Nanobody mutations at the surface of a CENP-V/GFA domain

The surface this nanobody covers is built largely from the target's strands, where aromatic and aliphatic side chains and exposed prolines are bordered by polar and charged loop residues. The target is a CENP-V/GFA domain-containing protein from Caulobacterales. Every structure and binding verdict here comes from computation, not experiment.

Target sequence: MATHQGGCQCGQVRYTVEVELDNLITCNCSRCGKLGSILAFAPASAFTLQQGGEALTEYRFNTHKISHLFCQTCGIESFGRGVGPGGAEMAAINVRCLDDVDVFALKPHQFDGKSR

Starting nanobody: QVQLQESGGGLVQAGGSLRLSCTASGRIGRNYMLGWFRQAPGKDREFVAAIIWSSGLSDNAGSVKGRFTISRDNAKNTVYLQMNSLKPEDTAVYYCAAWDMREAYFGNYEEYWGQGTQVTVSS

Modelled complex:
């Protein structure tokens, strides 16, 4: 388990996150299927937004529970946020956007989000 | 399906410690979070702490940060809540819960809850 740095393409959004990269998913839901994101999940306390909060645009859909955040300048969605029971918060990390990741070496599993 | 059973509650004096246990029946998937929640009389149930089953990464509510520690033992299908420096305001029924992170992120998920264990902190 390691701490990673990541962000958008233009550099305005930057963060650190502690997350495992051995349990990745791709999802066929209406947004993720078009984005091509590869997701890993972490509790909110493992995620620190270092800069660029004001550069983020939020898009919510699916009963407004899913928060998709993308850089308003370059359009990259480098992470998202979710909430579980009792307000338990988590981060969904688009691992394609991590600095130290070889995208071609990633081994995601398919998750059928469309049927959800 | 997951069934959860809490134990370890009781009466303790302020400043004392307790360790709660939550044992799951059935297989817990690697994508699950397990967590502790509490409900004091006349109040809403509130988040205390959660841990990712596979990685052990955890989160604590600000009100208990530095005093409570969540941990898990995958071989025993058990999560623990170590509660130190207890205060009377920690008095509540403590519940264990489990949910799949991926399903919760995408909006439609099952919540599994235990029946709760009482913690009473006397002054």
């Amino acid at each position: 388990m390691a701490t990673h740095q990541g962000g958008c393409q233009c550099g305005q959004v930057r963060y650190t996150v502690e997350v495992e990269l051995d349990n990745l998913i791709t999802c066929n839901c209406s947004r993720c299927g078009k984005l091509g994101s590869i997701l890993a999940f972490a509790p909110a306390s493992a995620f620190t937004l270092q800069q660029g909060g004001e550069a983020l645009t939020e898009y919510r859909f699916n009963t407004h529970k899913i928060s998709h955040l993308f850089c308003q300048t370059c359009g990259i969605e480098s992470f998202g946020r979710g909430v579980g029971p009792g307000g338990a918060e988590m981060a969904a990390i688009n691992v394609r956007c991590l600095d130290d990741v070889d995208v071609f070496a990633l081994k995601p599993h398919q998750f059928d989000g469309k049927s959800r | 399906q997951v069934q959860l059973q809490e134990s370890g509650g009781g009466l303790v004096q302020a400043g004392g410690s307790l360790r709660l246990s939550c044992t799951a029946s059935g297989r817990i998937g690697r994508n699950y979070m397990l967590g502790w929640f509490r409900q004091a009389p006349g109040k809403d149930r509130e988040f205390v702490a959660a841990i990712i089953w596979s990685s052990g990464l955890s989160d604590n509510a600000g009100s208990v940060k530095g005093r409570f520690t969540i941990s898990r033992d995958n071989a025993k299908n058990t999560v623990y809540l170590q509660m130190n420096s207890l205060k009377p305001e920690d008095t509540a029924v403590y519940y264990c819960a489990a949910w799949d992170m991926r399903e919760a992120y995408f909006g439609n998920y099952e919540e599994y809850w235990g029946q709760g264990t009482q913690v009473t902190v006397s002054s």

Numbering runs sequentially along each chain, not by an antibody scheme, and residues belong to the binder unless marked as the target's. At the start, CDR3 gathers Met101, Arg102 and Tyr105 around target Phe41, sets Phe106 against target Cys27, Cys32 and Phe111, and pairs Glu103 with target Arg116. CDR2 lies over target Pro43 and Ser45, CDR1 meets target Asp22 and Asn23, and framework and CDR3 residues surround target Pro85. This is the first working design.

In terms of binding the target, Phe106Tyr with Gly107Tyr presumably makes the binder inferior to the working design. Tyr106 keeps the phenylalanine's partners and adds target Ile25, Cys29 and Leu39, while position 107 only grazes the target before and after. Burying a hydroxyl among nonpolar side chains may be costly, as may losing a flexible glycine from CDR3.

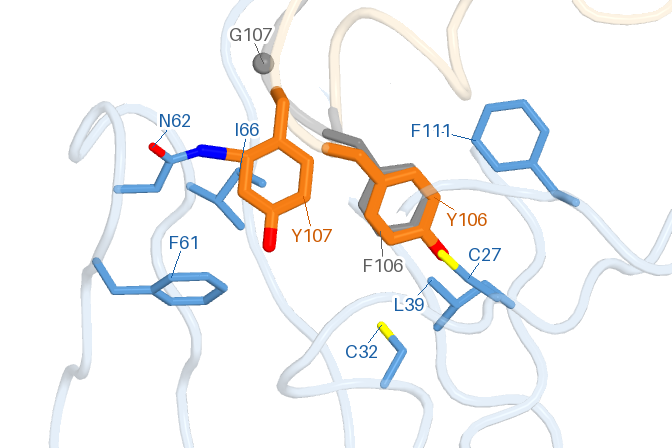
Phe106Tyr and Gly107Tyr near target Cys27, Cys32 and Phe111, with old side chains gray, new ones orange and target residues blue. Each close-up shows one of several predicted models, with close polar atoms joined by dashes; the text goes by what most predictions agree on, which may be fewer bonds.

Met101Ile with Tyr105Asp: a far worse binder, by prediction. Both original residues lean on target Phe41, and the variant cannot be placed reliably. A carboxylate is probably a poor substitute for a ring on this greasy patch, though the branched isoleucine may also fit badly.

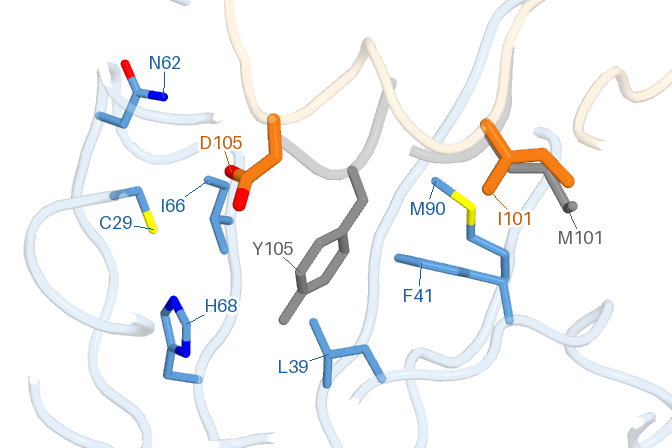
Tyr105Asp and Met101Ile laid onto the earlier pose, near target Leu39, Phe41 and Met90.

Benchmarked against the working design, the Gly29Asp, Arg102Trp and Tyr105His variant ranks higher for predicted binding. Trp102 keeps the arginine's contacts with target Ile25, Phe41 and Phe111 and extends to target His109. His105 stays on target Phe41, exchanging its other partners for target Ile66, while Asp29 in CDR1 makes no lasting contact. An indole plausibly suits this hydrophobic site better than a charge does, but no mutation is isolated. All three enter the working design.

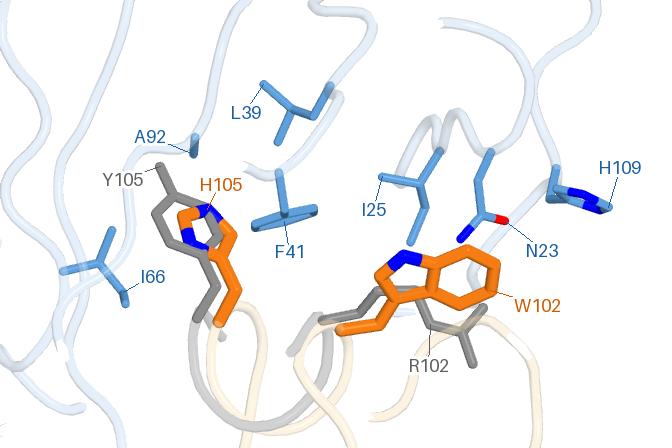
Tyr105His and Arg102Trp with target Ile25, Phe41, Ile66 and His109.

The design with Asp59Glu and Phe106Tyr is predicted to be affinity-lowering. In CDR2, Asp59 hydrogen-bonds to target Ser45, and the longer glutamate reaches the backbone of target Ala44 and Ser45. Tyr106 gains target Cys29 but leaves target Leu39. Its presence in another setback casts suspicion on the hydroxyl.

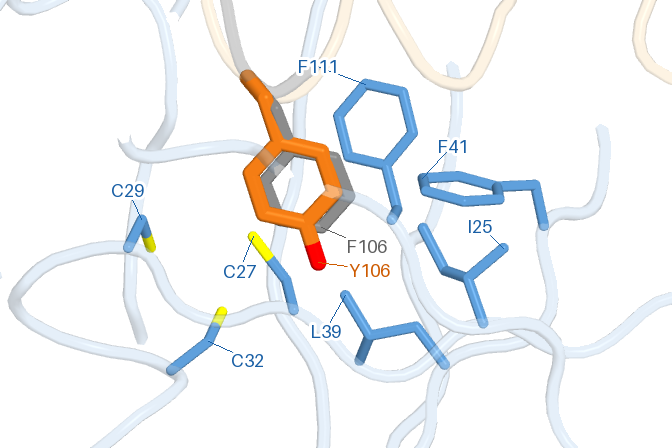
Phe106Tyr among target Ile25, Cys27, Cys29, Cys32 and Phe111.

The Asp100Asn, Trp102Tyr and His105Tyr variant looks, as modelled, like neither a better nor a worse binder than the working design. Tyr102 gives up target His109 but hydrogen-bonds to target Asn23, Tyr105 recovers its starting contacts, and position 100 stays off the target. Other ring combinations thus seem acceptable around target Phe41. The working design stays as it is.

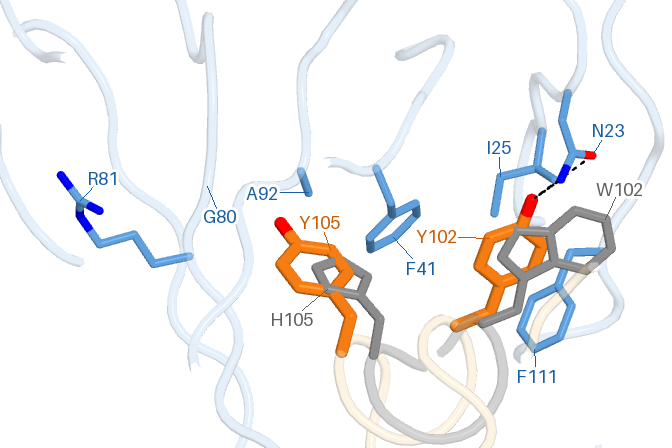
His105Tyr and Trp102Tyr with target Asn23, Phe41, Arg81 and Ala92.

For binding, Met33Asp, Leu57Phe and Glu111Asp are expected to leave the nanobody far inferior to the working design. No dependable complex emerges. Beforehand, Met33 of CDR1 touches target Met90, Leu57 of CDR2 rests on target Met1, Glu18 and Pro43, and Glu111 of CDR3 meets target Pro85. A charge at 33 or extra bulk at 57 could each be disruptive.

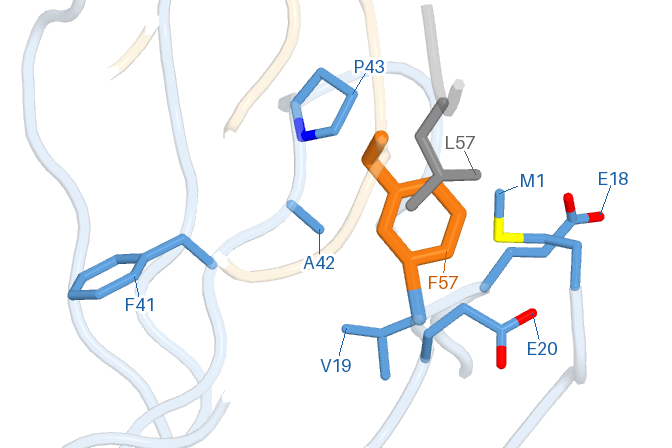
Leu57Phe beside target Met1, Glu18 and Pro43.

Leu34Met, His105Phe and Glu111Asp: a worse predicted binder. Phe105 keeps the histidine's partners and spreads onto target Arg81, Gly82, Met90 and Ala92, while Met33 and Met101 both lose target Met90. Asp111 remains on target Pro85, and position 34 in CDR1 has no steady contact either way. The phenyl ring may displace its neighbors, though the other mutations could equally be responsible.

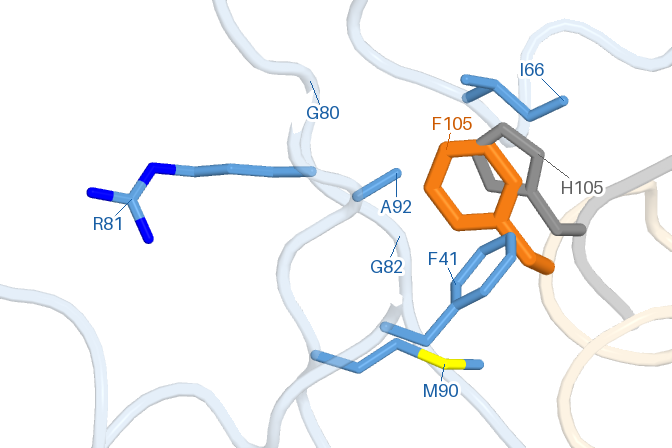
His105Phe with target Phe41, Ile66, Met90 and Ala92.

Set against the working design, the Asp59Glu and Tyr109Glu variant ranks lower for computed binding. Tyr109 in CDR3 only brushes target Gly84 and Pro85, whereas Glu109 forms a salt bridge with target Lys65. Glu59 bonds to the backbone of target Ala44 and Ser45 but comes close to target Glu89. That repulsion, with packing lost at Arg30, Met101 and Phe106, may outweigh the new bridge.

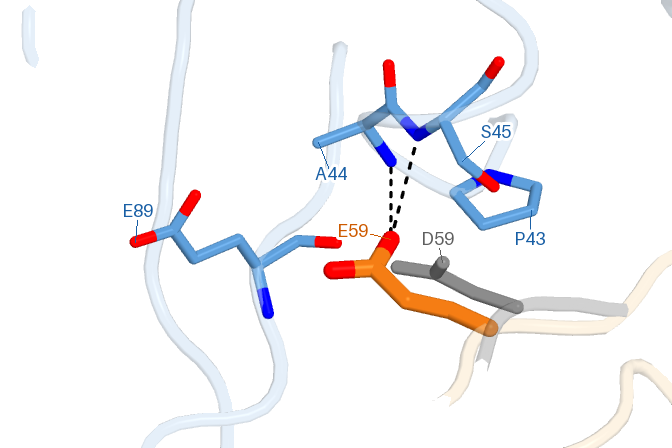
Asp59Glu near target Pro43, Ala44, Ser45 and Glu89.

The combination of Leu57Phe, Asp59Glu and Phe106Trp is modelled as sharply affinity-lowering. It yields no trustworthy pose from which to read contacts. Every mutation enlarges a side chain already touching the target, so crowding near target Pro43 or Cys27 is a reasonable guess.

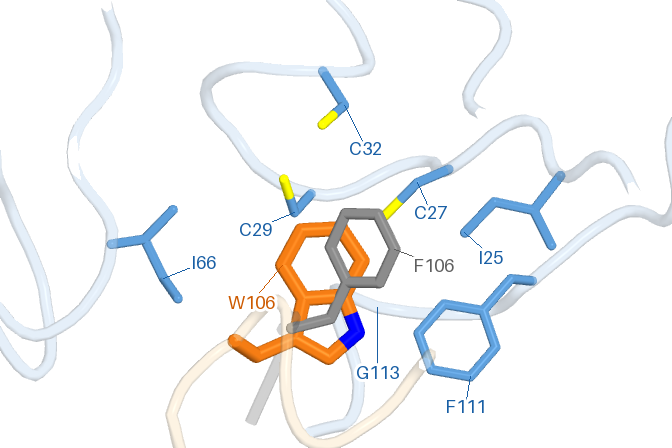
Phe106Trp with target Ile25, Cys27, Cys32 and Phe111.

Tyr109Glu alone looks in prediction like a worse binder than the working design. The salt bridge to target Lys65 again replaces a glancing contact, but Asp59 loses its packing against target Pro43 and Ser45, and Phe106 leaves target Leu39. An exposed ion pair competes with water and here apparently fails to repay those losses.

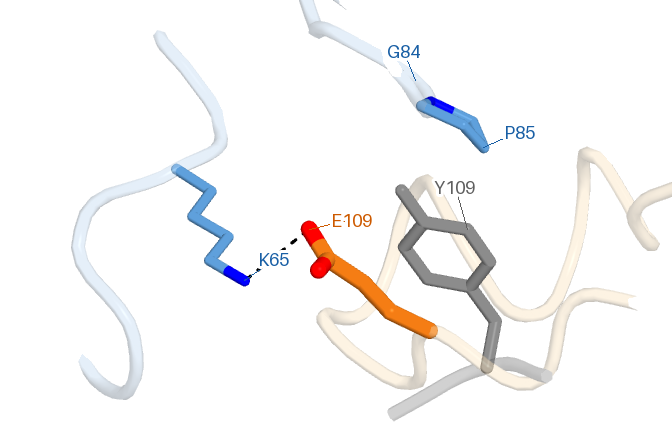
Tyr109Glu with target Lys65, Gly84 and Pro85.

In terms of predicted binding, Leu34Met with Glu111Asp makes the nanobody inferior to the working design. Position 34 stays out of the interface, and the shorter acid still touches target Pro85. Elsewhere His105 trades target Ile66 for Leu39, and Phe106 trades target Cys32 and Leu39 for Cys29. The mutated residues' own contacts do not explain the result, which may reflect a shift in CDR3.

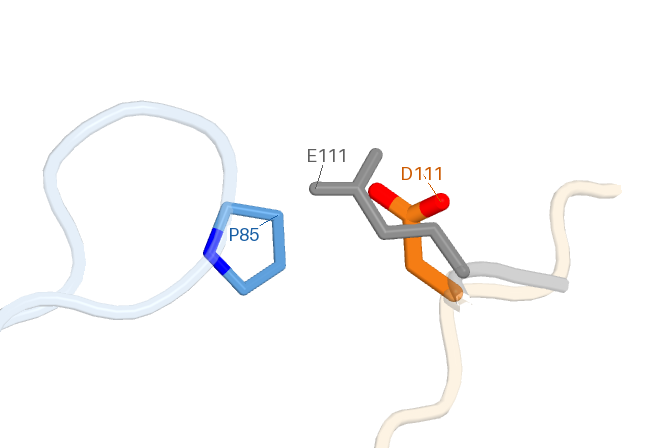
Glu111Asp beside target Pro85.

Asp59Tyr with Trp99Glu: a much worse binder in the computed comparison, with no convincing placement on the target. The mutations remove the carboxylate that bonds to target Ser45 and the CDR3 indole that covers target Pro85 and Ala88. An acid seems ill suited to that nonpolar spot, but either change could do the damage.

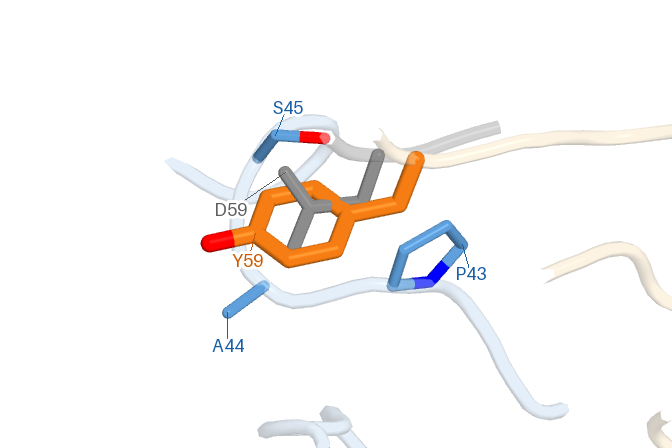
Asp59Tyr near target Pro43, Ala44 and Ser45.

Compared with the working design, the Arg30Ser, Asn31His and Phe106His variant ranks far lower for predicted binding. In CDR1, Ser30 still touches target Asn23 and His31 finds target Ile25. His106 touches only target Cys29, abandoning target Ile25, Cys27, Cys32, Leu39 and Phe111, and Trp102 loses target His109. The smaller, more polar ring at 106 is a likely cause, although it is not tested alone.

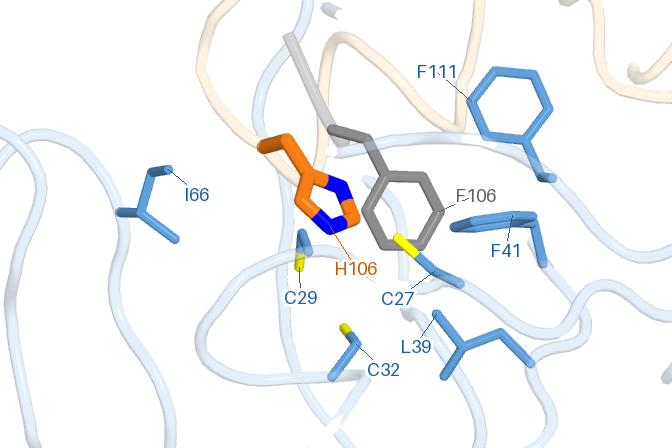
Phe106His among target Cys27, Cys29, Cys32, Leu39 and Phe111.

The design with Asp59Glu and Glu111Leu is predicted to be affinity-enhancing. Glu59 keeps a hydrogen bond to target Ser45 and also engages that residue's backbone. Leu111 takes over the contact with target Pro85, whose nonpolar ring should prefer a hydrocarbon neighbor to an acid. Earlier designs containing Glu59 fare poorly, which points toward the leucine without proving it. Both mutations are carried forward.

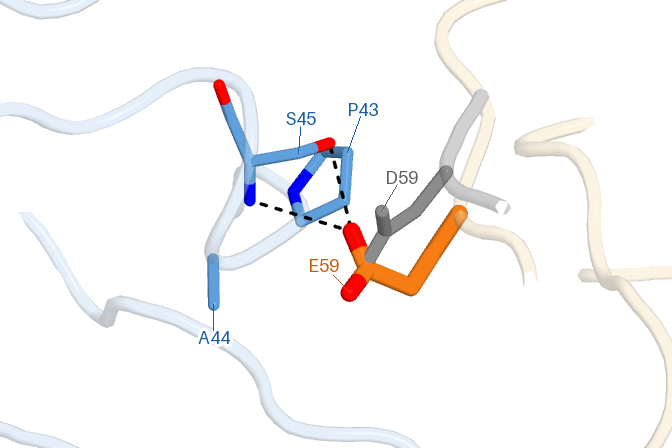
Asp59Glu with target Pro43, Ala44 and Ser45.

The Leu57Phe and Tyr109Ser variant looks, in the model, like a far worse binder than the new working design. Phe57 keeps target Glu18 and Pro43 but leaves target Met1 for Val19 and Glu20, and Ser109 loses the tyrosine's contact with target Pro85. Each design so far with Phe57 drops steeply, suggesting a poor fit, though always alongside other mutations.

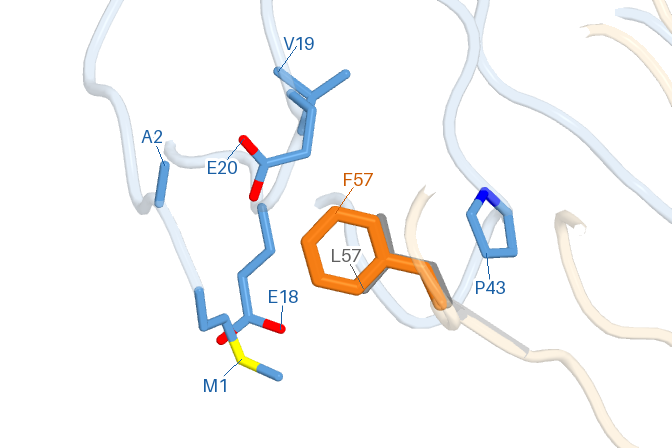
Leu57Phe with target Met1, Glu18, Val19, Glu20 and Pro43.

As for binding the target, Tyr109Glu on this background is expected to make the nanobody superior to the working design. Glu109 bridges to target Lys65 while retaining the tyrosine's contact with target Pro85. Ala104 also reaches that proline, and Ser54 gains a hydrogen bond to target Asn23. This design differs from the unsuccessful Asp59Glu and Tyr109Glu variant only by Leu111, so removing the nearby acid plausibly lets Glu109 pay off. The mutation is kept.

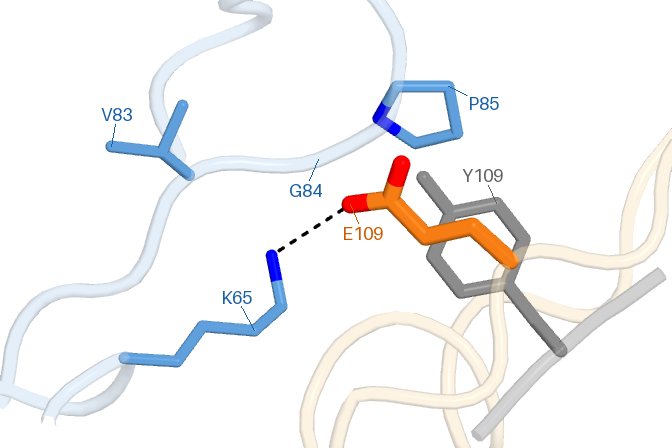
Tyr109Glu near target Lys65, Val83, Gly84 and Pro85.

Leu57Ile: a worse binder, according to the prediction. Isoleucine touches the same target Met1, Glu18 and Pro43, yet Arg30 loses a salt bridge to target Glu20, and Ser54 loses hydrogen bonds to target Glu20 and Asn23. Branching next to the backbone may nudge CDR2, at a cost that new contacts from Ile52 and Glu59 do not cover. Leucine stays.

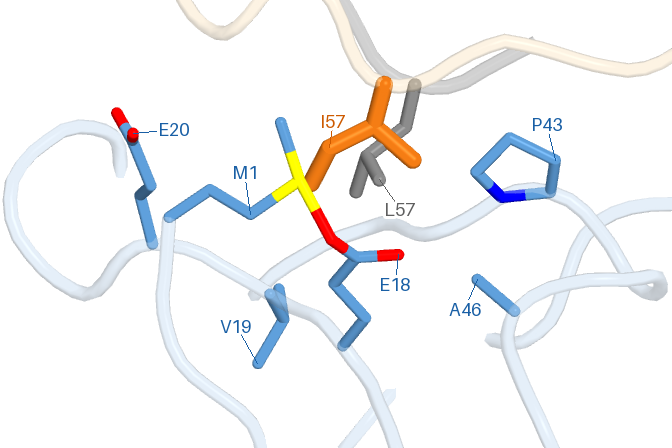
Leu57Ile beside target Met1, Glu18, Glu20 and Pro43.

The best design overall carries Gly29Asp, Asp59Glu, Arg102Trp, Tyr105His, Tyr109Glu and Glu111Leu. It is predicted to bind far better than the starting nanobody, and its interface is modelled with confidence.

Final sequence: QVQLQESGGGLVQAGGSLRLSCTASGRIDRNYMLGWFRQAPGKDREFVAAIIWSSGLSENAGSVKGRFTISRDNAKNTVYLQMNSLKPEDTAVYYCAAWDMWEAHFGNEELYWGQGTQVTVSS

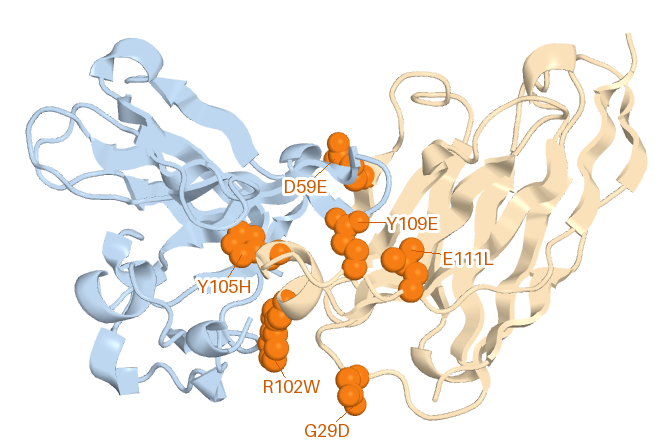
The final complex, with the target pale blue, the binder pale orange and side chains that differ from the start as orange spheres.

The predictions favor a binder whose CDR3 lays rings across target Ile25, Cys27, Phe41 and Phe111. Trp102 with His105 serves, as do tyrosines at both positions alongside Asn100, and Phe106 is best left alone. Around target Pro85 they favor nonpolar cover from Trp99 and Leu111. At the edges they favor Leu57 on target Pro43, an acid at 59 bonded to target Ser45, Arg30 and Ser54 facing target Glu20, and Glu103 paired with target Arg116. Glu109 opposite target Lys65 helps only in the design that also has Leu111.

The predictions disfavor isoleucine at 57. With less certainty, because the mutations come in groups, they also disfavor phenylalanine there, tyrosine, tryptophan or histidine at 106, aspartate at 111, and acids at 33, 99 or 105. Extra contacts at a mutated position do not by themselves signal better predicted binding, so each change needs checking for what it loosens elsewhere.